# Mutating a minibinder against a Rhodococcus YbjN domain protein

The starting design is a 65-residue minibinder, modelled with its second strand paired against an edge of the target, a YbjN domain-containing protein from Rhodococcus sp. ABRD24.

Target sequence: MRLFTKETVPGVESGLAPLSQERIKAALKRAGWSYCVDADGDIGVTWVYGSFHFLINGDSGELLCVRGFWHGKVEESEYLRALKVCNAWNFEKLWPKAYVERDDEGVLRLHAELSVDYEHGLSDDQLLQHLACAIDTSMTFFERVNKRFPELWERARPQ

Starting binder: MKKYYLVVKNGDDLIIYPIESELELEVVAEEAAEVMPPGTAKVVDEDTLLRFRMNQNSKPEDILN

The two are predicted to dock like this:
């Protein structure tokens, strides 16, 4: 009788494996996306509207956090308006989480983040889907930000 | 202080190290070239690094050329 094989039980499907940095790099290579690694070991990619870090967090390395950084810098006079843009987005959309954070230099930055707990592992398809969905939806958010803060975006975009 | 980046090729990875210096880019780049094997590293400014990174279809070694 095969009613209760491990392959029919949710969350124990074959092909699930722990999250790892090497699996993230492999997924990026498979997608054809060029990445860099910073001095802290964090993997990053950059797109036209923002950059992304692929972070492994959690006590057991179980949390995949794709954190996007809008290229623009928010001026203090725009702080409340930036918070309202993030709140409206979070109300309208399931993902990514949008927020404002003051960086280590005291500069206000707009972020977009898609984070999931993979305590029970993930397939390579789930990993690629997480990376792709996070980037795509975050870029849609950043495009809205560009339209709402066109002068800030114009100062940040490459010439 | 001026902000630069040392980009180092290590296998398939490009690793980015921040540098702060009073010196001009050309001087810092020459100093790095004296200690690094040819074709394995390059010093760039922030704008150059950003433009490279924004081009996701570029091969990692393109910045080193």
């Amino acid at each position: 009788m095969r009613l209760f094989t491990k392959e029919t039980v949710p969350g124990v499907e074959s092909g699930l494996a722990p999250l790892s940095q090497e699996r993230i790099k492999a997924a990026l290579k498979r997608a054809g996306w060029s990445y860099c690694v910073d001095a802290d070991g964090d993997i990053g990619v950059t797109w036209v509207y923002g950059s992304f870090h692929f972070l492994i967090n959690g006590d057991s390395g179980e949390l995949l956090c794709v954190r996007g950084f809008w290229h623009g810098k928010v001026e203090e006079s725009e702080y409340l308006r930036a918070l309202k843009v993030c709140n409206a987005w979070n109300f309208e959309k399931l993902w990514p989480k949008a927020y404002v954070e003051r960086d280590d230099e005291g500069v206000l930055r707009l972020h977009a983040e898609l984070s999931v707990d993979y305590e029970h592992g993930l397939s390579d398809d789930q990993l690629l889907q997480h990376l792709a969905c996070a980037i795509d939806t975050s870029m849609t958010f950043f495009e809205r930000v560009n339209k709402r803060f066109p002068e800030l975006w114009e100062r940040a975009r490459p010439q | 202080m001026k902000k630069y980046y040392l980009v180092v090729k290590n296998g398939d990875d490009l690793i980015i190290y921040p540098i702060e210096s009073e010196l001009e880019l050309e001087v810092v780049a020459e100093e790095a070239a004296e200690v690094m094997p040819p074709g394995t590293a390059k010093v760039v400014d922030e704008d150059t690094l950003l433009r490279f990174r924004m081009n996701q279809n570029s091969k990692p070694e393109d910045i080193l050329n």

Binder L14 and I16 make backbone hydrogen bonds to target V37 and A39, while binder D12 and D13 form salt bridges with target K29 and K25. The binder's second helix and the following loop lie against target S34, C36 and T46 through V48.

All structures and outcomes here come from computer prediction, and none is measured. Every mutation is in the binder, and each variant is compared with the running best, initially the starting design.

## Q56V

Q: Loop residue Q56 packs against target W47 and hydrogen-bonds to target S34 and the T46 backbone. What happens with valine?

A: The variant underperforms in silico, and no reliable pose emerges. Valine is shorter and has no side-chain amide, so it probably cannot reproduce glutamine's polar contacts.

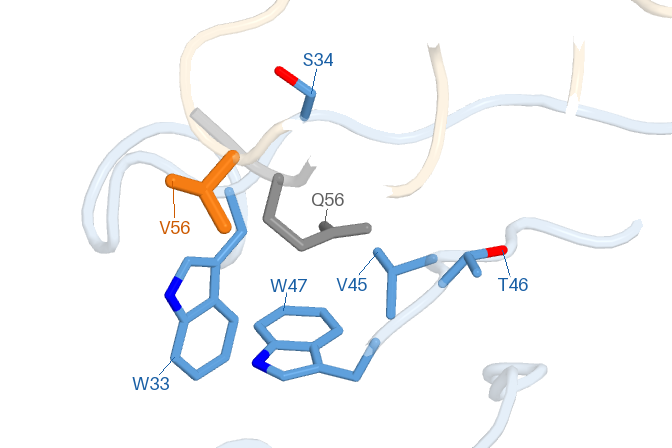
Q56V near target S34, T46 and W47, with the old side chain gray, the new one orange and target residues blue. Only one of the repeated predictions is pictured each time, with dashes for its possible hydrogen bonds; the discussion ignores those that don't recur across predictions.

## P18H

Q: P18, on the second strand, only grazes target A39. How does histidine fare?

A: It underperforms in silico, leaving the binder's placement uncertain. So faint a contact explains little, though proline's rigid ring may help shape the strand.

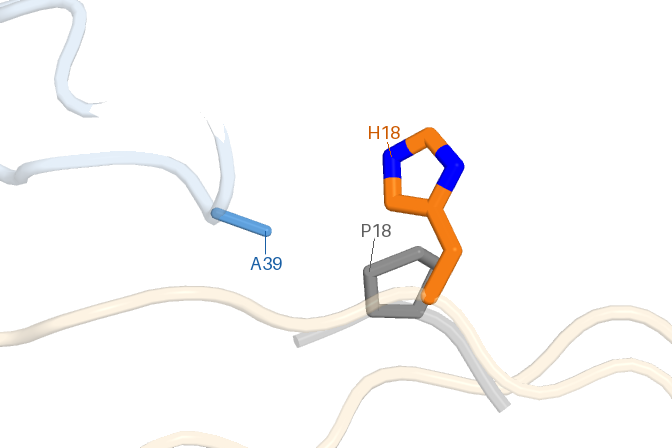
P18H beside target A39.

## R53Q and Q56N

Q: Helix residue R53 packs on target C36 and T46 and hydrogen-bonds to T46, while Q56 touches target S34, T46 and W47. What if both get shorter?

A: The variant roughly ties the running best in silico and is not carried forward. Q53 keeps arginine's contacts, but N56 makes no lasting ones. The pose shifts, and binder N55 engages target W33, S34 and T46, perhaps compensating.

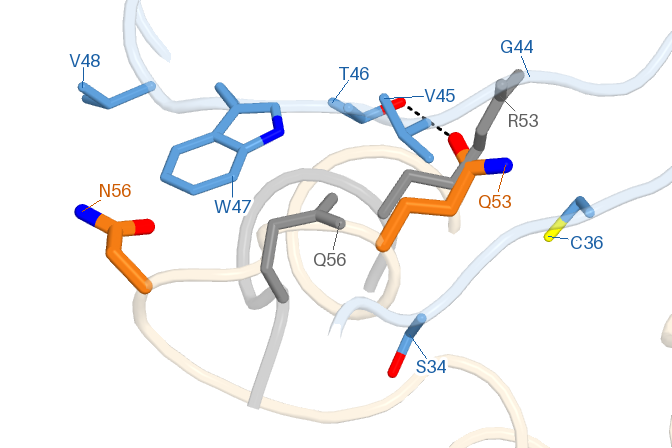
R53Q and Q56N near target S34, C36, T46 and W47.

## M54F

Q: On the second helix, M54 nestles against target T46, W47, V48 and P158. What does an aromatic ring do here?

A: Phenylalanine underperforms in silico, with no dependable binding arrangement. The rigid ring may be too bulky for a space that flexible methionine can fit.

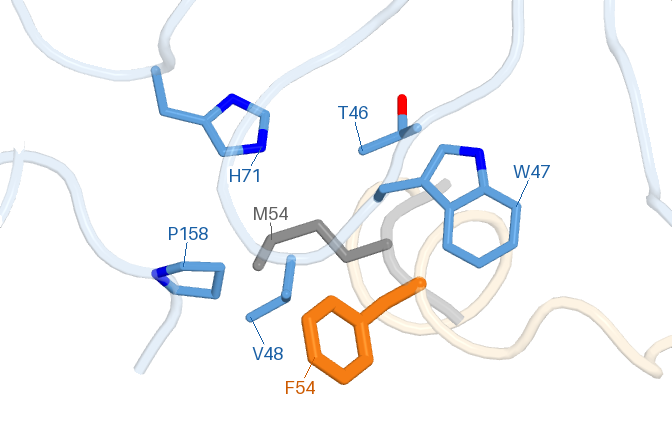
M54F among target T46, W47, V48 and P158.

## D13E and R53F

Q: Strand residue D13 packs on target K25, Y35 and V37, forming a salt bridge to K25 and a hydrogen bond to Y35. R53 contacts target C36 and T46. How do glutamate and phenylalanine compare?

A: Together they underperform in silico, and the prediction settles on no clear pose. Glutamate moves the charge outward and phenylalanine removes a hydrogen-bond donor, so either could be responsible.

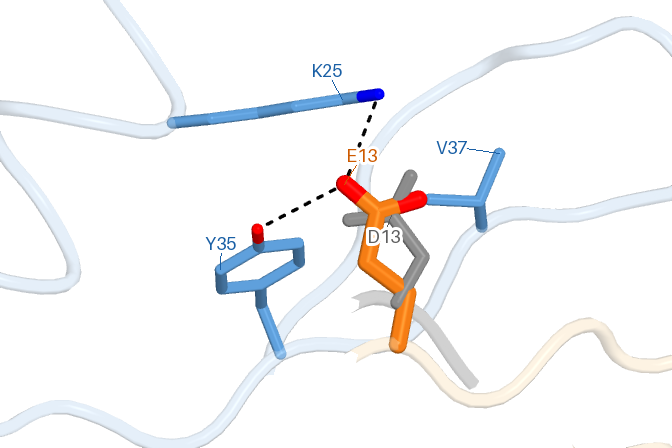
D13E beside target K25, Y35 and V37.

## L50F

Q: Helix residue L50 just brushes target T46 and H71. What comes of phenylalanine here?

A: L50F outperforms the starting design in silico and becomes the running best. F50 packs against target T46, H71 and P158, suggesting that the ring fills space leucine leaves open.

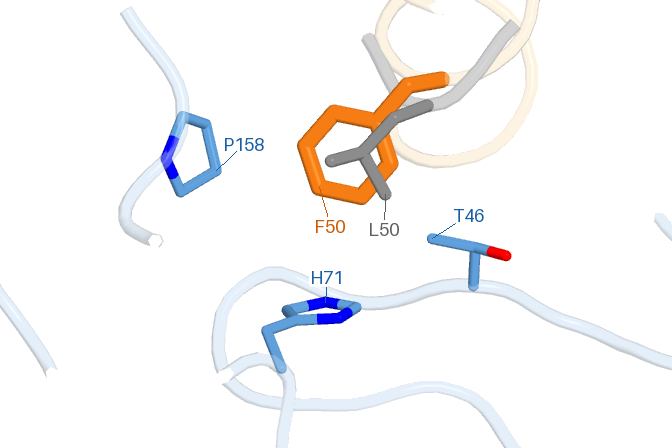
L50F near target T46, H71 and P158.

## L14I

Q: L14 pairs through its backbone with target V37. Does swapping it for its isomer matter?

A: In silico, isoleucine underperforms. It keeps the pairing and packs on target C36, but binder Q56 loses a hydrogen bond to the target's S34 backbone. Branching nearer the main chain may disturb the fit, though the contacts do not show how.

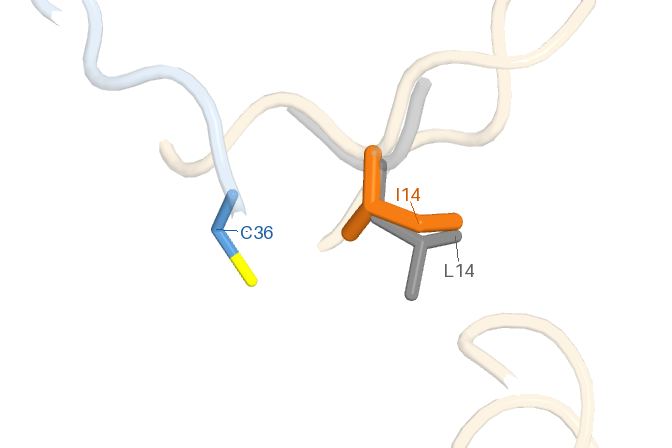
L14I beside target C36.

## N55Y

Q: Loop residue N55 makes only glancing contact with target S34. How does tyrosine do?

A: This variant underperforms the running best in silico. Y55 finds no stable partner, and the pose moves. Binder Q56 and N57 make new contacts with target S34, but Q56 loses a hydrogen bond there and F50 leaves target T46 and P158, which is probably costly.

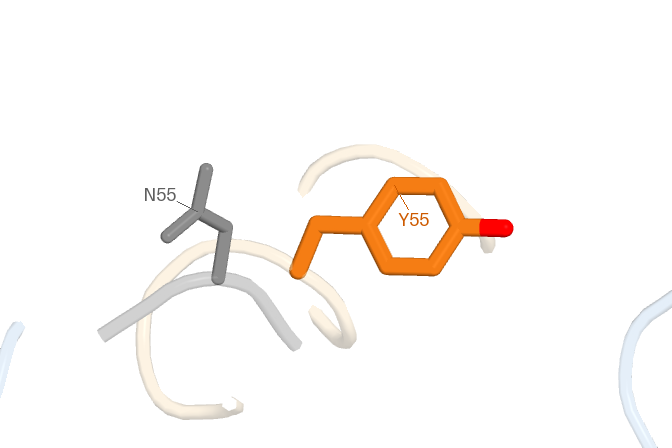
N55Y, with no target residue near enough to draw.

## F50L and F52L

Q: F50 packs on target T46, H71 and P158, while F52, on the same helix, skims target C36. What if both become leucine?

A: The pair underperforms in silico. L50 hardly reaches the target, and L52 has no persistent contact. The pose shifts, bringing binder N55 onto the target while R53 and Q56 lose contacts. Undoing L50F may be explanation enough, so the effect of F52L is unknown.

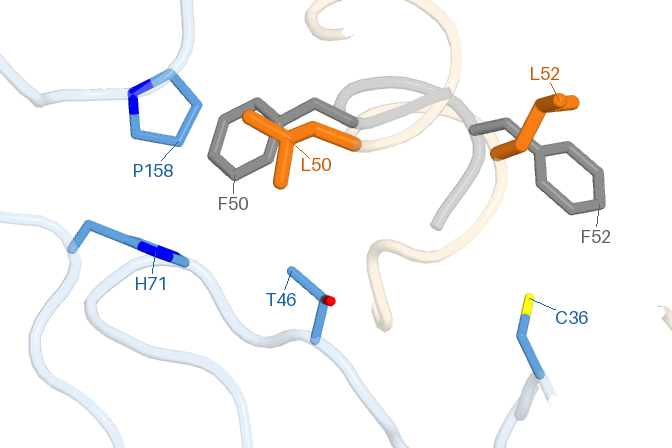
F50L and F52L near target C36, T46, H71 and P158.

## R53Q

Q: In the running best, R53 packs on target C36 and T46 and hydrogen-bonds to T46 and the G44 backbone. What does glutamine do on its own?

A: It underperforms in silico, retaining only the packing on T46. The earlier tie involved both Q56N and L50, so glutamine's showing seems to depend on its neighbors. Here it apparently lacks arginine's reach.

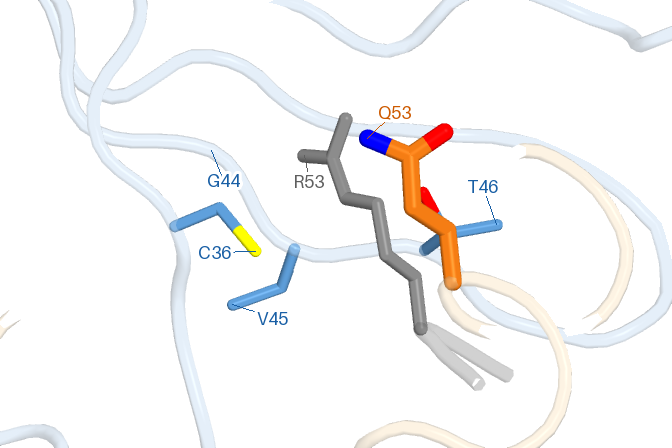
R53Q near target C36, G44 and T46.

## R53S

Q: What if R53, with those same contacts to target C36, G44 and T46, becomes serine?

A: Serine underperforms in silico too, and again only the T46 packing survives. A small hydroxyl seems a poor substitute for a long chain tipped with hydrogen-bond donors.

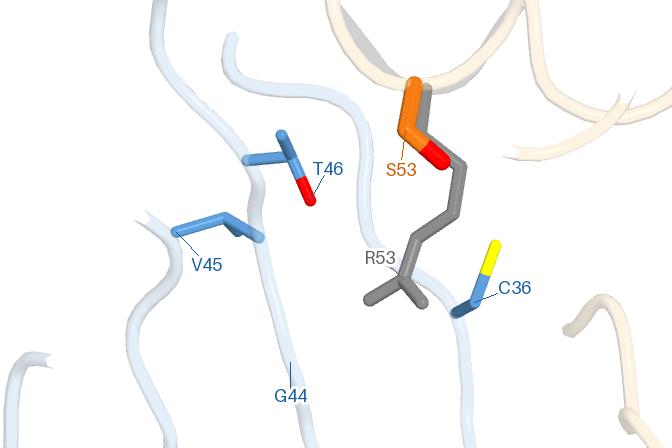
R53S near target C36, G44 and T46.

## N57R

Q: Loop residue N57 has no consistent contact with the target. What does arginine change?

A: The variant outperforms the running best in silico and replaces it. R57 packs on target G32 and hydrogen-bonds to the A31 and G32 backbone, whose carbonyls are natural partners for arginine. Binder Q56 rearranges its bonding to target S34, and S58 gains a bond there, so the benefit may be spread across the loop.

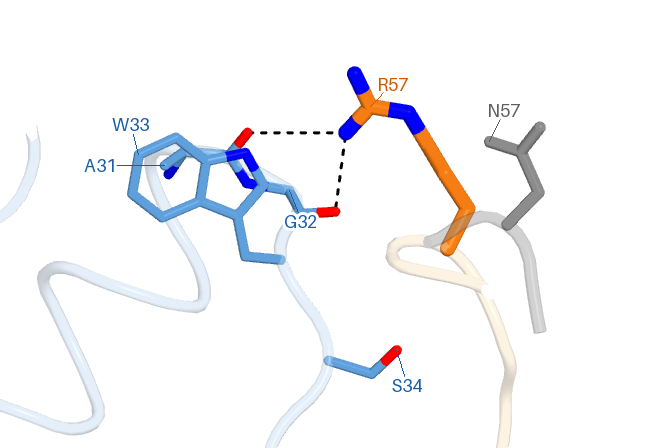
N57R near target A31, G32 and S34.

## M54L

Q: M54 still rests against target T46, W47, V48 and P158. How does leucine compare?

A: Leucine outperforms methionine in silico, and M54L is carried forward. L54 gives up V48 but keeps the other partners. Binder Q56 gains hydrogen bonds to target T46 and W47 while losing one to S34, and R57 lets go of target A31. Given the phenylalanine result, a compact aliphatic side chain may best let the neighboring loop settle.

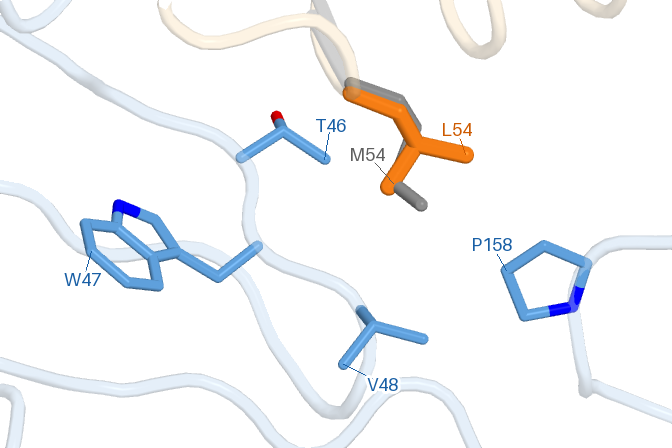
M54L among target T46, W47, V48 and P158.

## V7L and S58A

Q: V7, on the first strand, has no regular target contact. Loop residue S58 hydrogen-bonds to target S34 through both backbone and side chain. What follows from leucine and alanine?

A: The combination outperforms the running best in silico, and both mutations stay. L7 remains away from the interface, A58 keeps the backbone bond, and binder Q56 regains a bond to target S34. Serine's hydroxyl looks dispensable, but neither mutation can be credited alone.

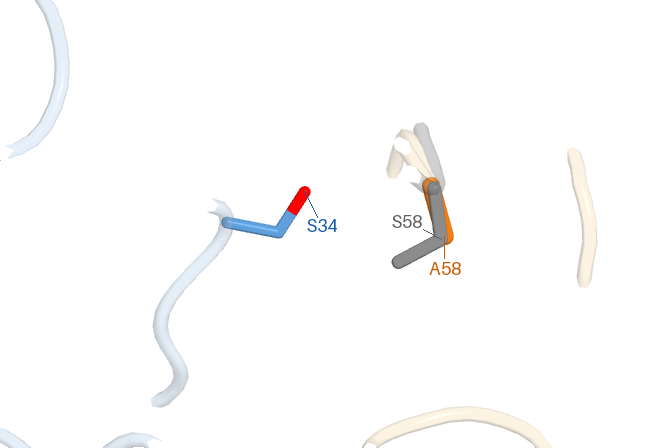
S58A beside target S34.

## L14R

Q: L14 now packs on target C36 as well as pairing with V37. What happens with arginine?

A: It underperforms in silico by a wide margin. R14 keeps both contacts and adds a hydrogen bond to the target's Y35 backbone, but the pose shifts. Binder L54 and N55 pick up contacts, while L54 loses target P158 and R53 loses its G44 bond and T46 packing. A long, charged side chain here probably displaces the helix.

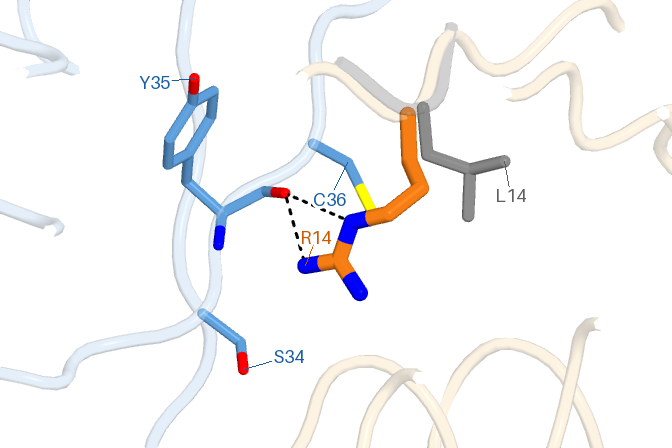
L14R near target S34, Y35 and C36.

## Q56E

Q: Q56 holds target S34 through its backbone, packs on W47, and hydrogen-bonds to W47 and the T46 backbone. How does similarly shaped glutamate fare?

A: The variant underperforms in silico. E56 keeps the S34 bonds and W47 packing and gains a hydrogen bond to target W33, but loses those to T46 and W47. The likely reason is that a carboxylate, unlike an amide, cannot donate hydrogen bonds.

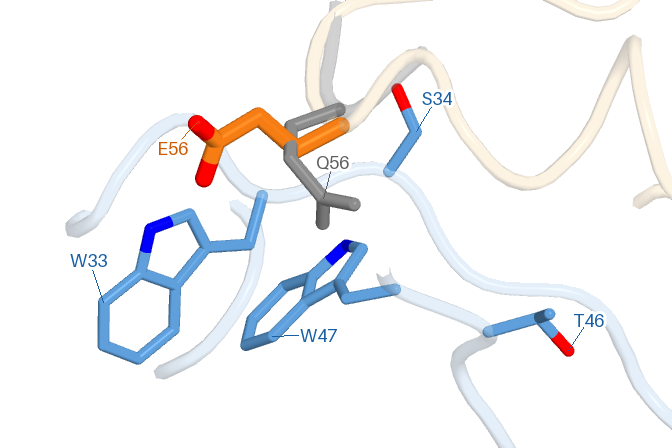
Q56E near target W33, S34, T46 and W47.

## A58Q

Q: A58 contacts target S34 through a backbone hydrogen bond. What does a longer, polar side chain do?

A: Glutamine underperforms alanine in silico. The backbone bond remains and nothing is added, so the contacts leave the decline unexplained.

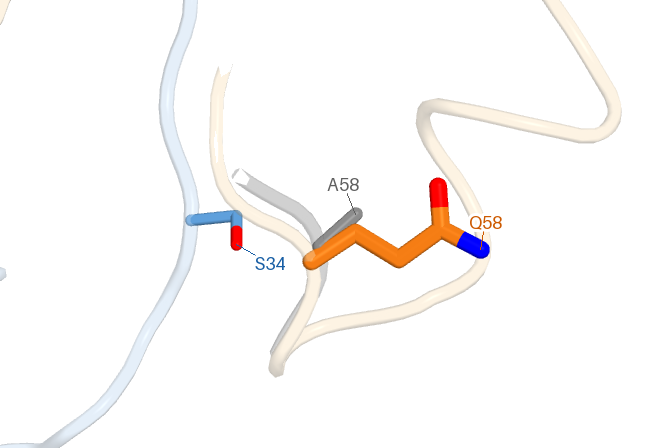
A58Q beside target S34.

## Q56P and R57N

Q: Q56 links target S34, T46 and W47, while R57 by now only lightly touches target G32 and S34. What about proline and asparagine?

A: In silico, this pair underperforms heavily. P56 keeps backbone bonding to S34 but loses T46 and W47, and N57 touches the target as faintly as arginine. Losing glutamine's contacts is a plausible cause, but the variant also undoes N57R, and the two effects cannot be separated.

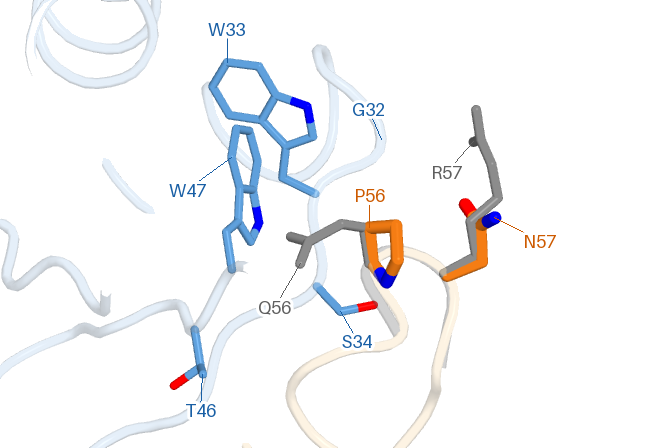
Q56P and R57N near target G32, S34, T46 and W47.

## The final design

The best design overall carries V7L, L50F, M54L, N57R and S58A. It far outperforms the starting design in silico, with a confidently predicted interface.

Final binder: MKKYYLLVKNGDDLIIYPIESELELEVVAEEAAEVMPPGTAKVVDEDTLFRFRLNQRAKPEDILN

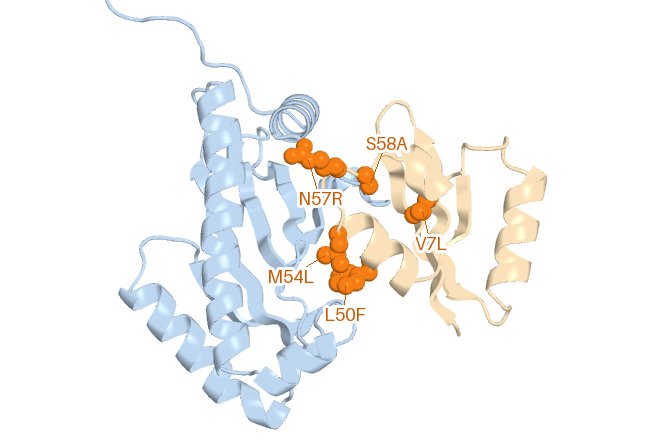
The final complex, with the target pale blue, the binder pale orange and side chains that differ from the start as orange spheres.

## What this target wants

The predictions favor a binder strand that pairs with target V37 and A39, preceded by acidic residues at binder positions 12 and 13 that meet target K29 and K25. Leucine is preferred at 14, beside target C36, and proline is better than histidine at 18.

On the binder's helix, they favor an aromatic ring at 50 against target T46, H71 and P158, arginine at 53 to reach target G44 and T46, and compact leucine at 54 against target W47. In the binder's loop, they favor glutamine at 56 to bond with target T46 and W47, arginine at 57 despite its fading contacts, and a small residue at 58, whose backbone meets target S34.

They disfavor added bulk at binder positions 54, 55 and 58, isoleucine or especially arginine at 14, shortening R53 alone, and removing the amide at 56. A new hydrogen bond is not enough if the mutation also disrupts the contacts around target T46.